# Side-chain replacements in a nanobody against a Gemmataceae carboxypeptidase regulatory-like domain

Target, a carboxypeptidase regulatory-like domain-containing protein from Gemmataceae: MKCVPVTGSLKVSNKAPEGLLVTLVPENGKDDPSSRPSGVVAADGTYKLSTYNAATRTPIKGAPPGKYKVILSWLPSKRPGDPVDPNPTGKPPVDKLGGRYLNPERSTYEVTVKDEATELAPINLK

Starting nanobody (VHH): QVQLQESGGGLVQAGGSLRLSCAASGNLLSAVMAGWYRQAPGKEREFVAGILRNGYIDYADSVKGRFTISRDNAKNTVYLQMNSLKPEDTAVYYCAVWYPDPDDPDALVRYWGQGTQVTVSS

A model of the two together, with the target as the first chain:
């Protein structure tokens, strides 16, 4: 798996959404959920992607060249790592973005990772 | 430097359960991946389970359905719930976490814990 460095930036209501997860879903070819490039937005509003190599079971800096849809999630810091409660108290983890950016089929954000280090266009959400 | 400290190992009868914990000194929210590995006497260290920052979870085939990896970012802790333990699960279990390199932000660094012994008697 060849990866190139990929960076980008994201704002929500003109502020850095620290902890927001950016995930790239391939538009064409194989979409393996384990190998979707992803990054977490830092306090300065920037993110850097990494990609999981399932064959070696290790993460790699960057992402493979190609075209992608962007999905976004911004969950509270507890929960995705805890064992799933099969009978929750009726309060699933709440995506701070209201779930609006979780479906790649509805994503309006399309990006291209070049065959060289790539900086993605800024994303500005209301 | 990130430090990892495992706990929860011990001796258990076959069919029993143990929960391993790995406390990280670094912020797990910025970790790219956390995982568990194990090494039995005379064998190479092998992958057991991994959890990615995007929520994807991977298991070795030998533990699927019996082991559950999780993390609590607020406590900076990674867990491995091990159920239906078999003598073949006897090993030293190691926590591993990948972070961006603080000295080279274009690199990833893997940190290991010291290991915790799990012994499953028949």
């Amino acid at each position: 798996m060849k990866c190139v460095p990929v960076t980008g930036s994201l704002k929500v209501s003109n502020k850095a959404p620290e902890g927001l997860l950016v995930t790239l879903v391939p538009e064409n070819g194989k979409d393996d959920p384990s190998s979707r490039p992803s990054g977490v937005v830092a306090a300065d509003g920037t993110y850097k992607l990494s990609t999981y190599n399932a064959a070696t079971r290790t993460p790699i800096k960057g992402a493979p060249p190609g075209k992608y849809k962007v999905i976004l999630s911004w969950l509270p810091s507890k929960r995705p790592g805890d064992p799933v409660d099969p009978n929750p108290t009726g309060k699933p983890p709440v995506d701070k973005l209201g779930g609006r950016y979780l479906n790649p089929e509805r994503s309006t954000y399309e990006v291209t990772v070049k065959d060289e280090a790539t900086e993605l266009a800024p994303i500005n959400l209301k | 430097q990130v430090q990892l400290q495992e706990s929860g190992g011990g001796l258990v009868q076959a069919g029993g359960s143990l929960r391993l914990s790995c406390a990280a000194s670094g912020n797990l929210l910025s970790a790219v991946m956390a995982g568990w590995y194990r090494q039995a006497p005379g064998k190479e260290r092998e992958f057991v389970a991994g959890i990615l920052r995007n929520g994807y979870i991977d298991y070795a085939d030998s533990v699927k359905g019996r082991f559950t990896i999780s993390r609590d970012n607020a406590k900076n802790t990674v867990y491995l719930q091990m159920n239906s333990l078999k003598p073949e699960d006897t090993a030293v279990y190691y926590c591993a976490v990948w972070y961006p390199d603080p000295d080279d932000p274009d690199a990833l660094v893997r940190y290991w814990g010291q290991g915790t012994q799990v012994t499953v008697s028949s």

The site spans several target strands and loops. Target P59 is surrounded by binder V32, M33, W98 and L108, while the binder's CDR2 loop stretches from target L21 and S38 to target Y52 and R57. Residues are numbered sequentially along each chain, not by an antibody scheme.

All structures, and all gains, losses and ties in binding, are computed rather than measured. Each round modifies the best design so far and is compared with it.

## The CDR2 and CDR3 contacts

In round 1, according to the structural model, L52F/W98D greatly decreases binding. Binder L52 originally rests against target Y52, and binder W98 against target P59, but the variant yields no reliable pose. Crowding by phenylalanine or a charge in place of a nonpolar ring could be responsible. The starting design is retained.

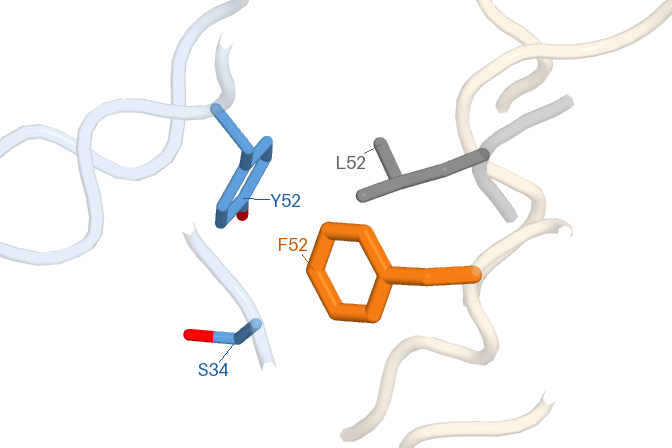
L52F is shown near target S34 and Y52, with the old side chain gray, the new one orange and target residues blue. Throughout, dashed lines are the polar contacts of just the one model drawn; the text follows the consensus of the predictions, so the two can differ.

In round 2, P100D is predicted to make the nanobody bind better. The CDR3 proline has no consistent target contact, whereas aspartate forms a salt bridge with target K61. Binder L29 also comes to touch target G19. The new charge pair is the likeliest source of the gain, and P100D is carried forward.

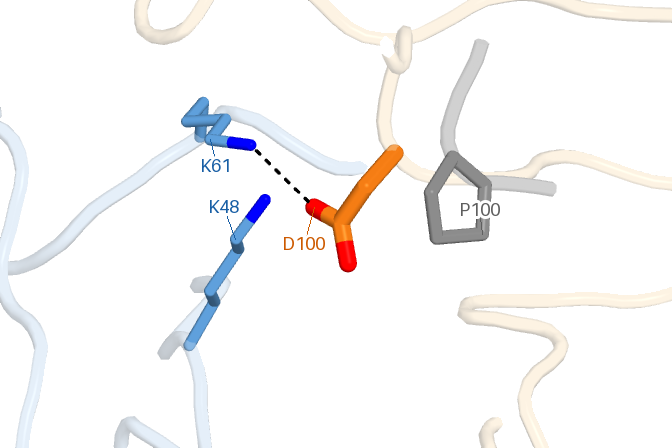
P100D is shown with target K48 and K61.

## CDR2 along the target strands

Round 3 tests R53Q/D58S, which is computed to be affinity-neutral. Binder R53 hydrogen-bonds to target S50 and the backbone of target S38 and K48; glutamine merely lies against target V40. Binder D58 hydrogen-bonds to target Y52 and forms a salt bridge with target R57; serine offers only a hydrogen bond to that arginine. The lost interactions appear dispensable in this combination, but neither replacement is kept.

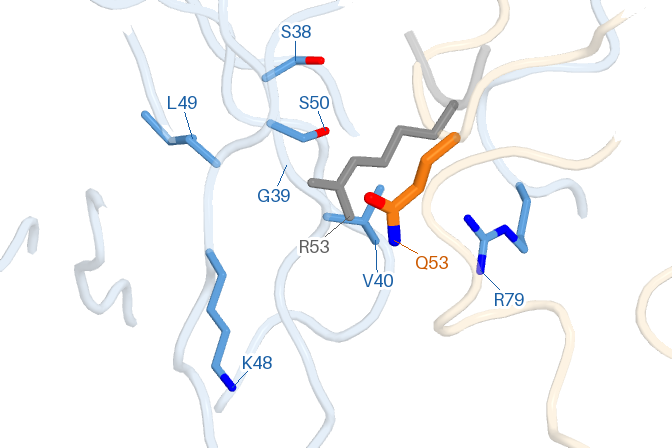
R53Q is shown with target S38, G39, V40, K48 and S50.

Round 4 brings R53F, and the modelled verdict is that it makes little difference. Phenylalanine gives up the arginine's hydrogen bonds and finds no stable partner, while binder N54 gains a hydrogen bond to target S38. The arginine may contribute little overall, perhaps because taking its polar groups out of water offsets the bonds they make. R53F is not adopted.

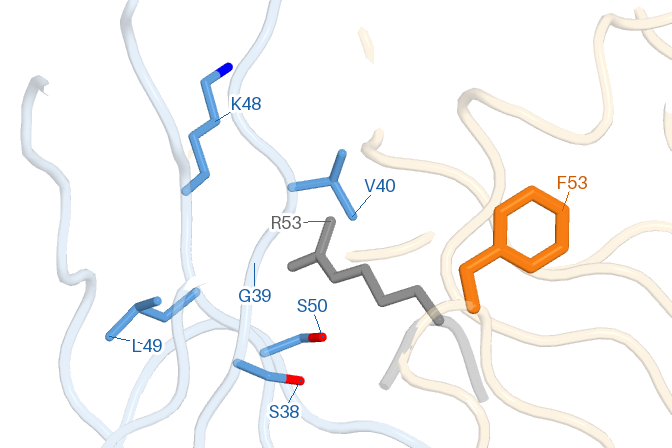
R53F is shown with target S38, G39, V40, K48 and S50.

In round 5, L52W is predicted to be strongly detrimental and is dropped. Where leucine touches only target Y52, tryptophan also reaches target S50, T51 and P59, and binder M33 loses its contact with that proline. The large ring probably disrupts the existing fit, so additional contacts need not mean a better interface.

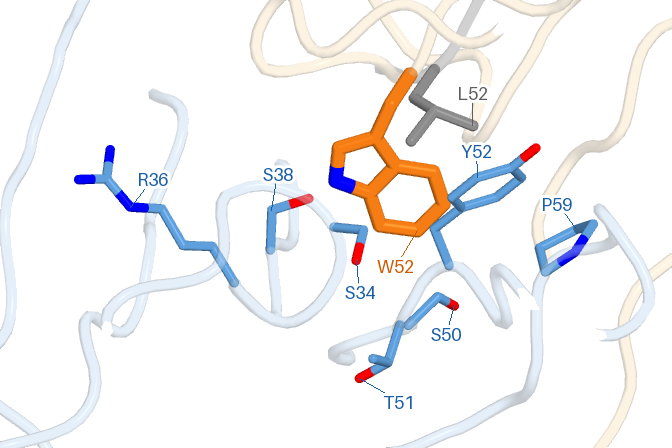
L52W is shown with target S50, T51, Y52 and P59.

The D58N/Y59F variant of round 6 is expected to be a much worse binder than the best design so far, and is rejected. Binder N58 leans on target Y52 but lacks the aspartate's hydrogen bond to it and the salt bridge to target R57. Binder F59 preserves the tyrosine's backbone hydrogen bond to that arginine.

Serine at position 58 still bonds to target R57 in round 3, so some polar link may matter more than the charge itself. The missing hydroxyl at binder position 59 could also contribute.

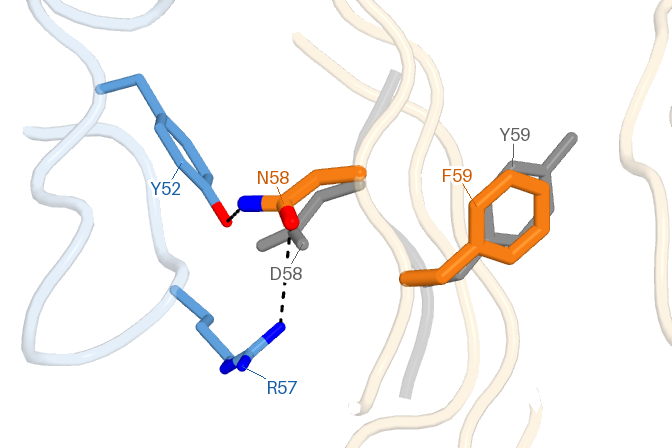
D58N and Y59F are shown with target Y52 and R57.

## The target's P59–K61 segment and the L21–S38 surface

In round 7, the model indicates that A107S/L108E decreases binding. Binder A107 only grazes target K61, and serine adds a backbone hydrogen bond to it. However, binder L108 covers target P59, I60 and K61, whereas glutamate loses the isoleucine, and binder M33 leaves target P59. A carboxylate seems poorly suited to this largely nonpolar patch, despite the nearby lysine. The pair is discarded.

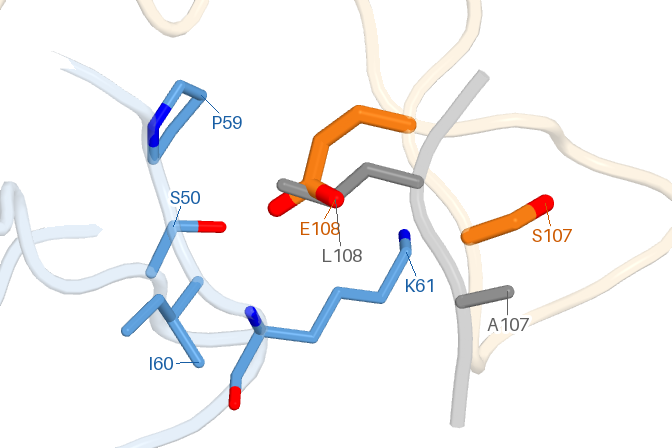
L108E and A107S are shown with target P59, I60 and K61.

In round 8, N54F/L108D is predicted to make the nanobody bind worse and is also set aside. Phenylalanine turns the light contacts of binder N54 into packing against target T23, P33, S34 and R36. Aspartate at binder position 108 retains only target P59, and the pose moves. The result fits a preference for a nonpolar residue at 108, although the bulk added at 54 may share the blame.

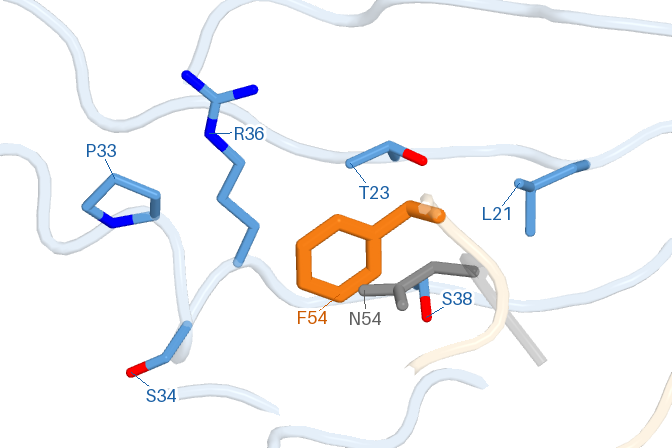
N54F is shown with target T23, P33, S34 and R36.

Round 9 tests N54S/D106N, computed to be affinity-enhancing. Binder N54 brushes target L21, P33, R36 and S38, and the smaller serine brushes just L21 and S38. Binder D106 skims target P5 and K61, whereas asparagine settles against the proline. A neutral amide may sit more easily on that ring, but the two effects cannot be separated. Both replacements are carried forward.

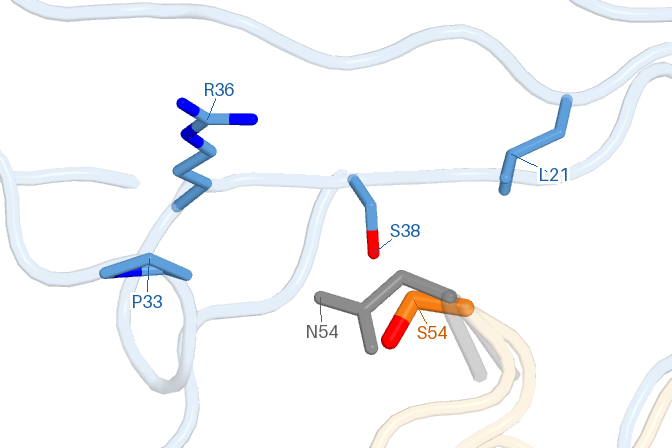
N54S is shown with target L21, P33, R36 and S38.

## Positions at the edge of the interface

For I51P/G55L in round 10, the modelled verdict is detrimental. Neither original binder residue contacts the target consistently; the proline now touches target Y52 and the leucine target L21. The pose shifts, separating binder L52 from target Y52 and breaking the backbone hydrogen bond from binder Y59 to target R57. Adding a proline and removing a glycine both restrict the backbone, which may reshape CDR2. Neither is kept.

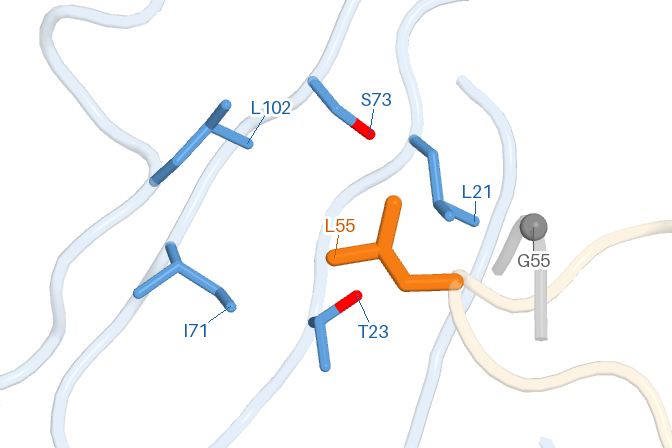
G55L is shown near target L21 and T23, with the old binder laid onto the new pose.

In round 11, I51V is predicted to be neutral for binding. Like isoleucine, valine has no lasting contact with the target, and its similar branched shape probably preserves the loop. The design keeps I51.

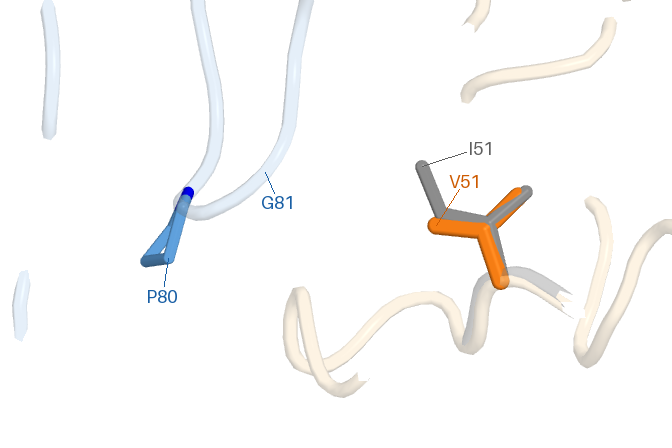
I51V is shown with target P80 and G81.

The P105N variant of round 12 is expected to bind about as well as the best design so far. The binder's proline is in marginal contact with target K61, and asparagine only skims target P5, K48 and K61. With no firm interaction gained or lost, the tie is unsurprising, and P105 stays.

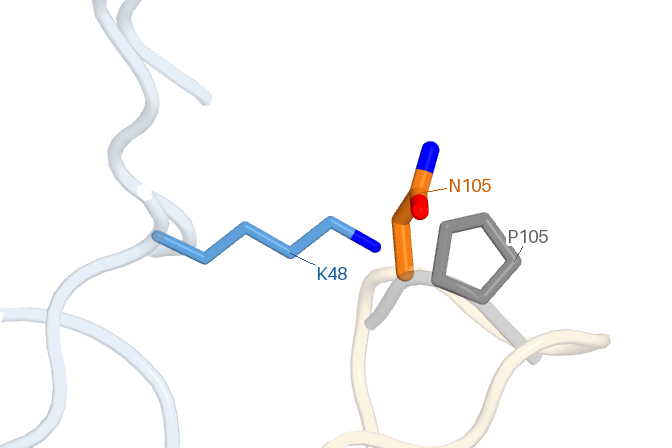
P105N is shown with target K48.

## Aromatic and polar contacts across the site

In round 13, according to the structural model, Y56W leaves binding essentially unaffected. Binder Y56 lies on target S34, and tryptophan extends to target P33 as well. This target loop seems to accept either ring without rewarding the extra area, and tyrosine is retained.

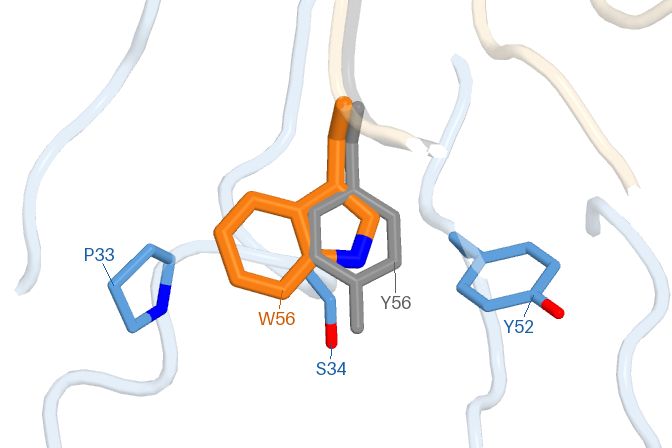
Y56W is shown with target P33, S34 and Y52.

In round 14, W98F/L108I is predicted to make the nanobody bind worse. Binder F98 still meets target P59, and binder I108 touches target P59, I60 and K61 just as leucine does, although the pose shifts. The contacts do not explain the loss; exact shape may matter at one or both positions. The pair is not carried forward.

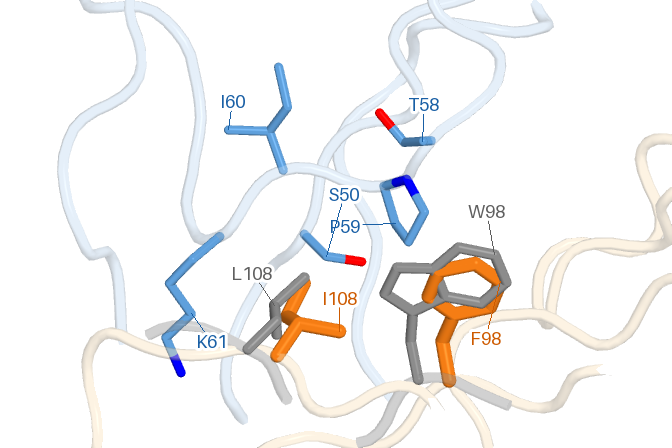
L108I and W98F are shown with target P59, I60 and K61.

Round 15 tests R53N/S54T, computed to be affinity-enhancing. The binder's arginine reaches across target S38, G39, V40, K48, S50 and R79, whereas asparagine packs against target L21 and hydrogen-bonds to target S38. Threonine, like serine, makes only light contacts, now including target T23 and R36. Binder Y56 also gains target P33.

Because glutamine and phenylalanine at position 53 bring no predicted gain, removing arginine is unlikely to be the whole explanation. The short polar pair may fit this surface more closely, and both replacements are kept.

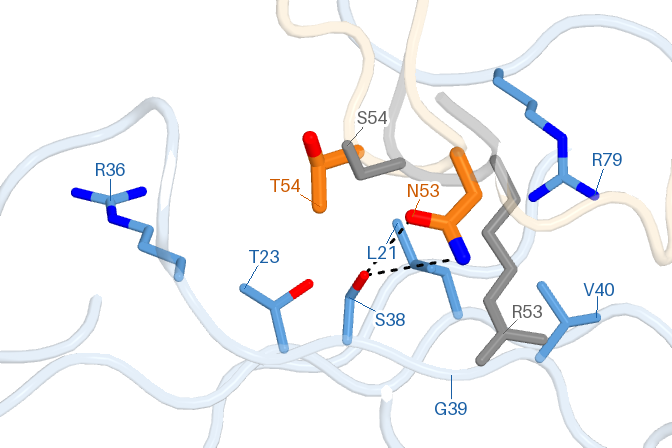
R53N and S54T are shown with target L21, T23, R36 and S38.

## The resulting interface

The best design overall comes from round 15 and carries R53N/N54T/P100D/D106N relative to the start. It is predicted to bind far better than the starting nanobody, with a confidently modelled interface.

Final sequence: QVQLQESGGGLVQAGGSLRLSCAASGNLLSAVMAGWYRQAPGKEREFVAGILNTGYIDYADSVKGRFTISRDNAKNTVYLQMNSLKPEDTAVYYCAVWYDDPDDPNALVRYWGQGTQVTVSS

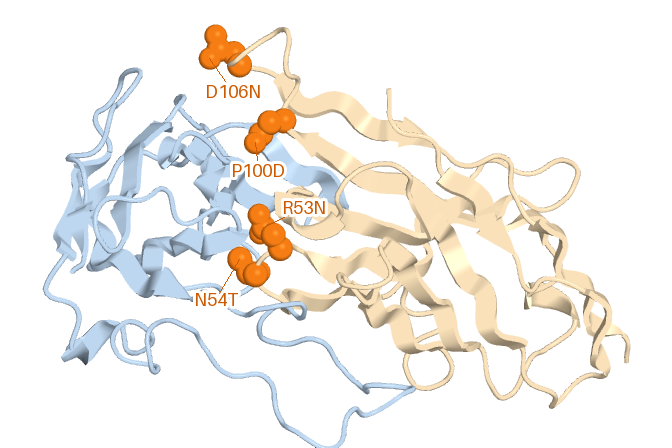
The final complex shows the target in pale blue, the binder in pale orange and the side chains that differ from the start as orange spheres.

The predictions favor nonpolar packing around target P59, supplied by binder V32, M33, W98 and L108, with a modestly sized leucine at binder position 52 against target Y52. Target R57 is held by binder F47, D58 and the backbone of Y59, and appears to need a polar partner at binder position 58. An aspartate at binder position 100, paired with target K61, is the one predicted gain traced to a single replacement.

Near target L21 and S38, the models favor short polar residues at binder positions 53 and 54. Neutral asparagine at 106 accompanies a predicted gain, while position 56 accepts tyrosine or tryptophan. The predictions argue most directly against tryptophan at binder position 52. On the evidence of paired replacements, they also discourage acids at 98 or 108, the D58N/Y59F combination, backbone restrictions in CDR2 and even conservative changes to W98 and L108 together.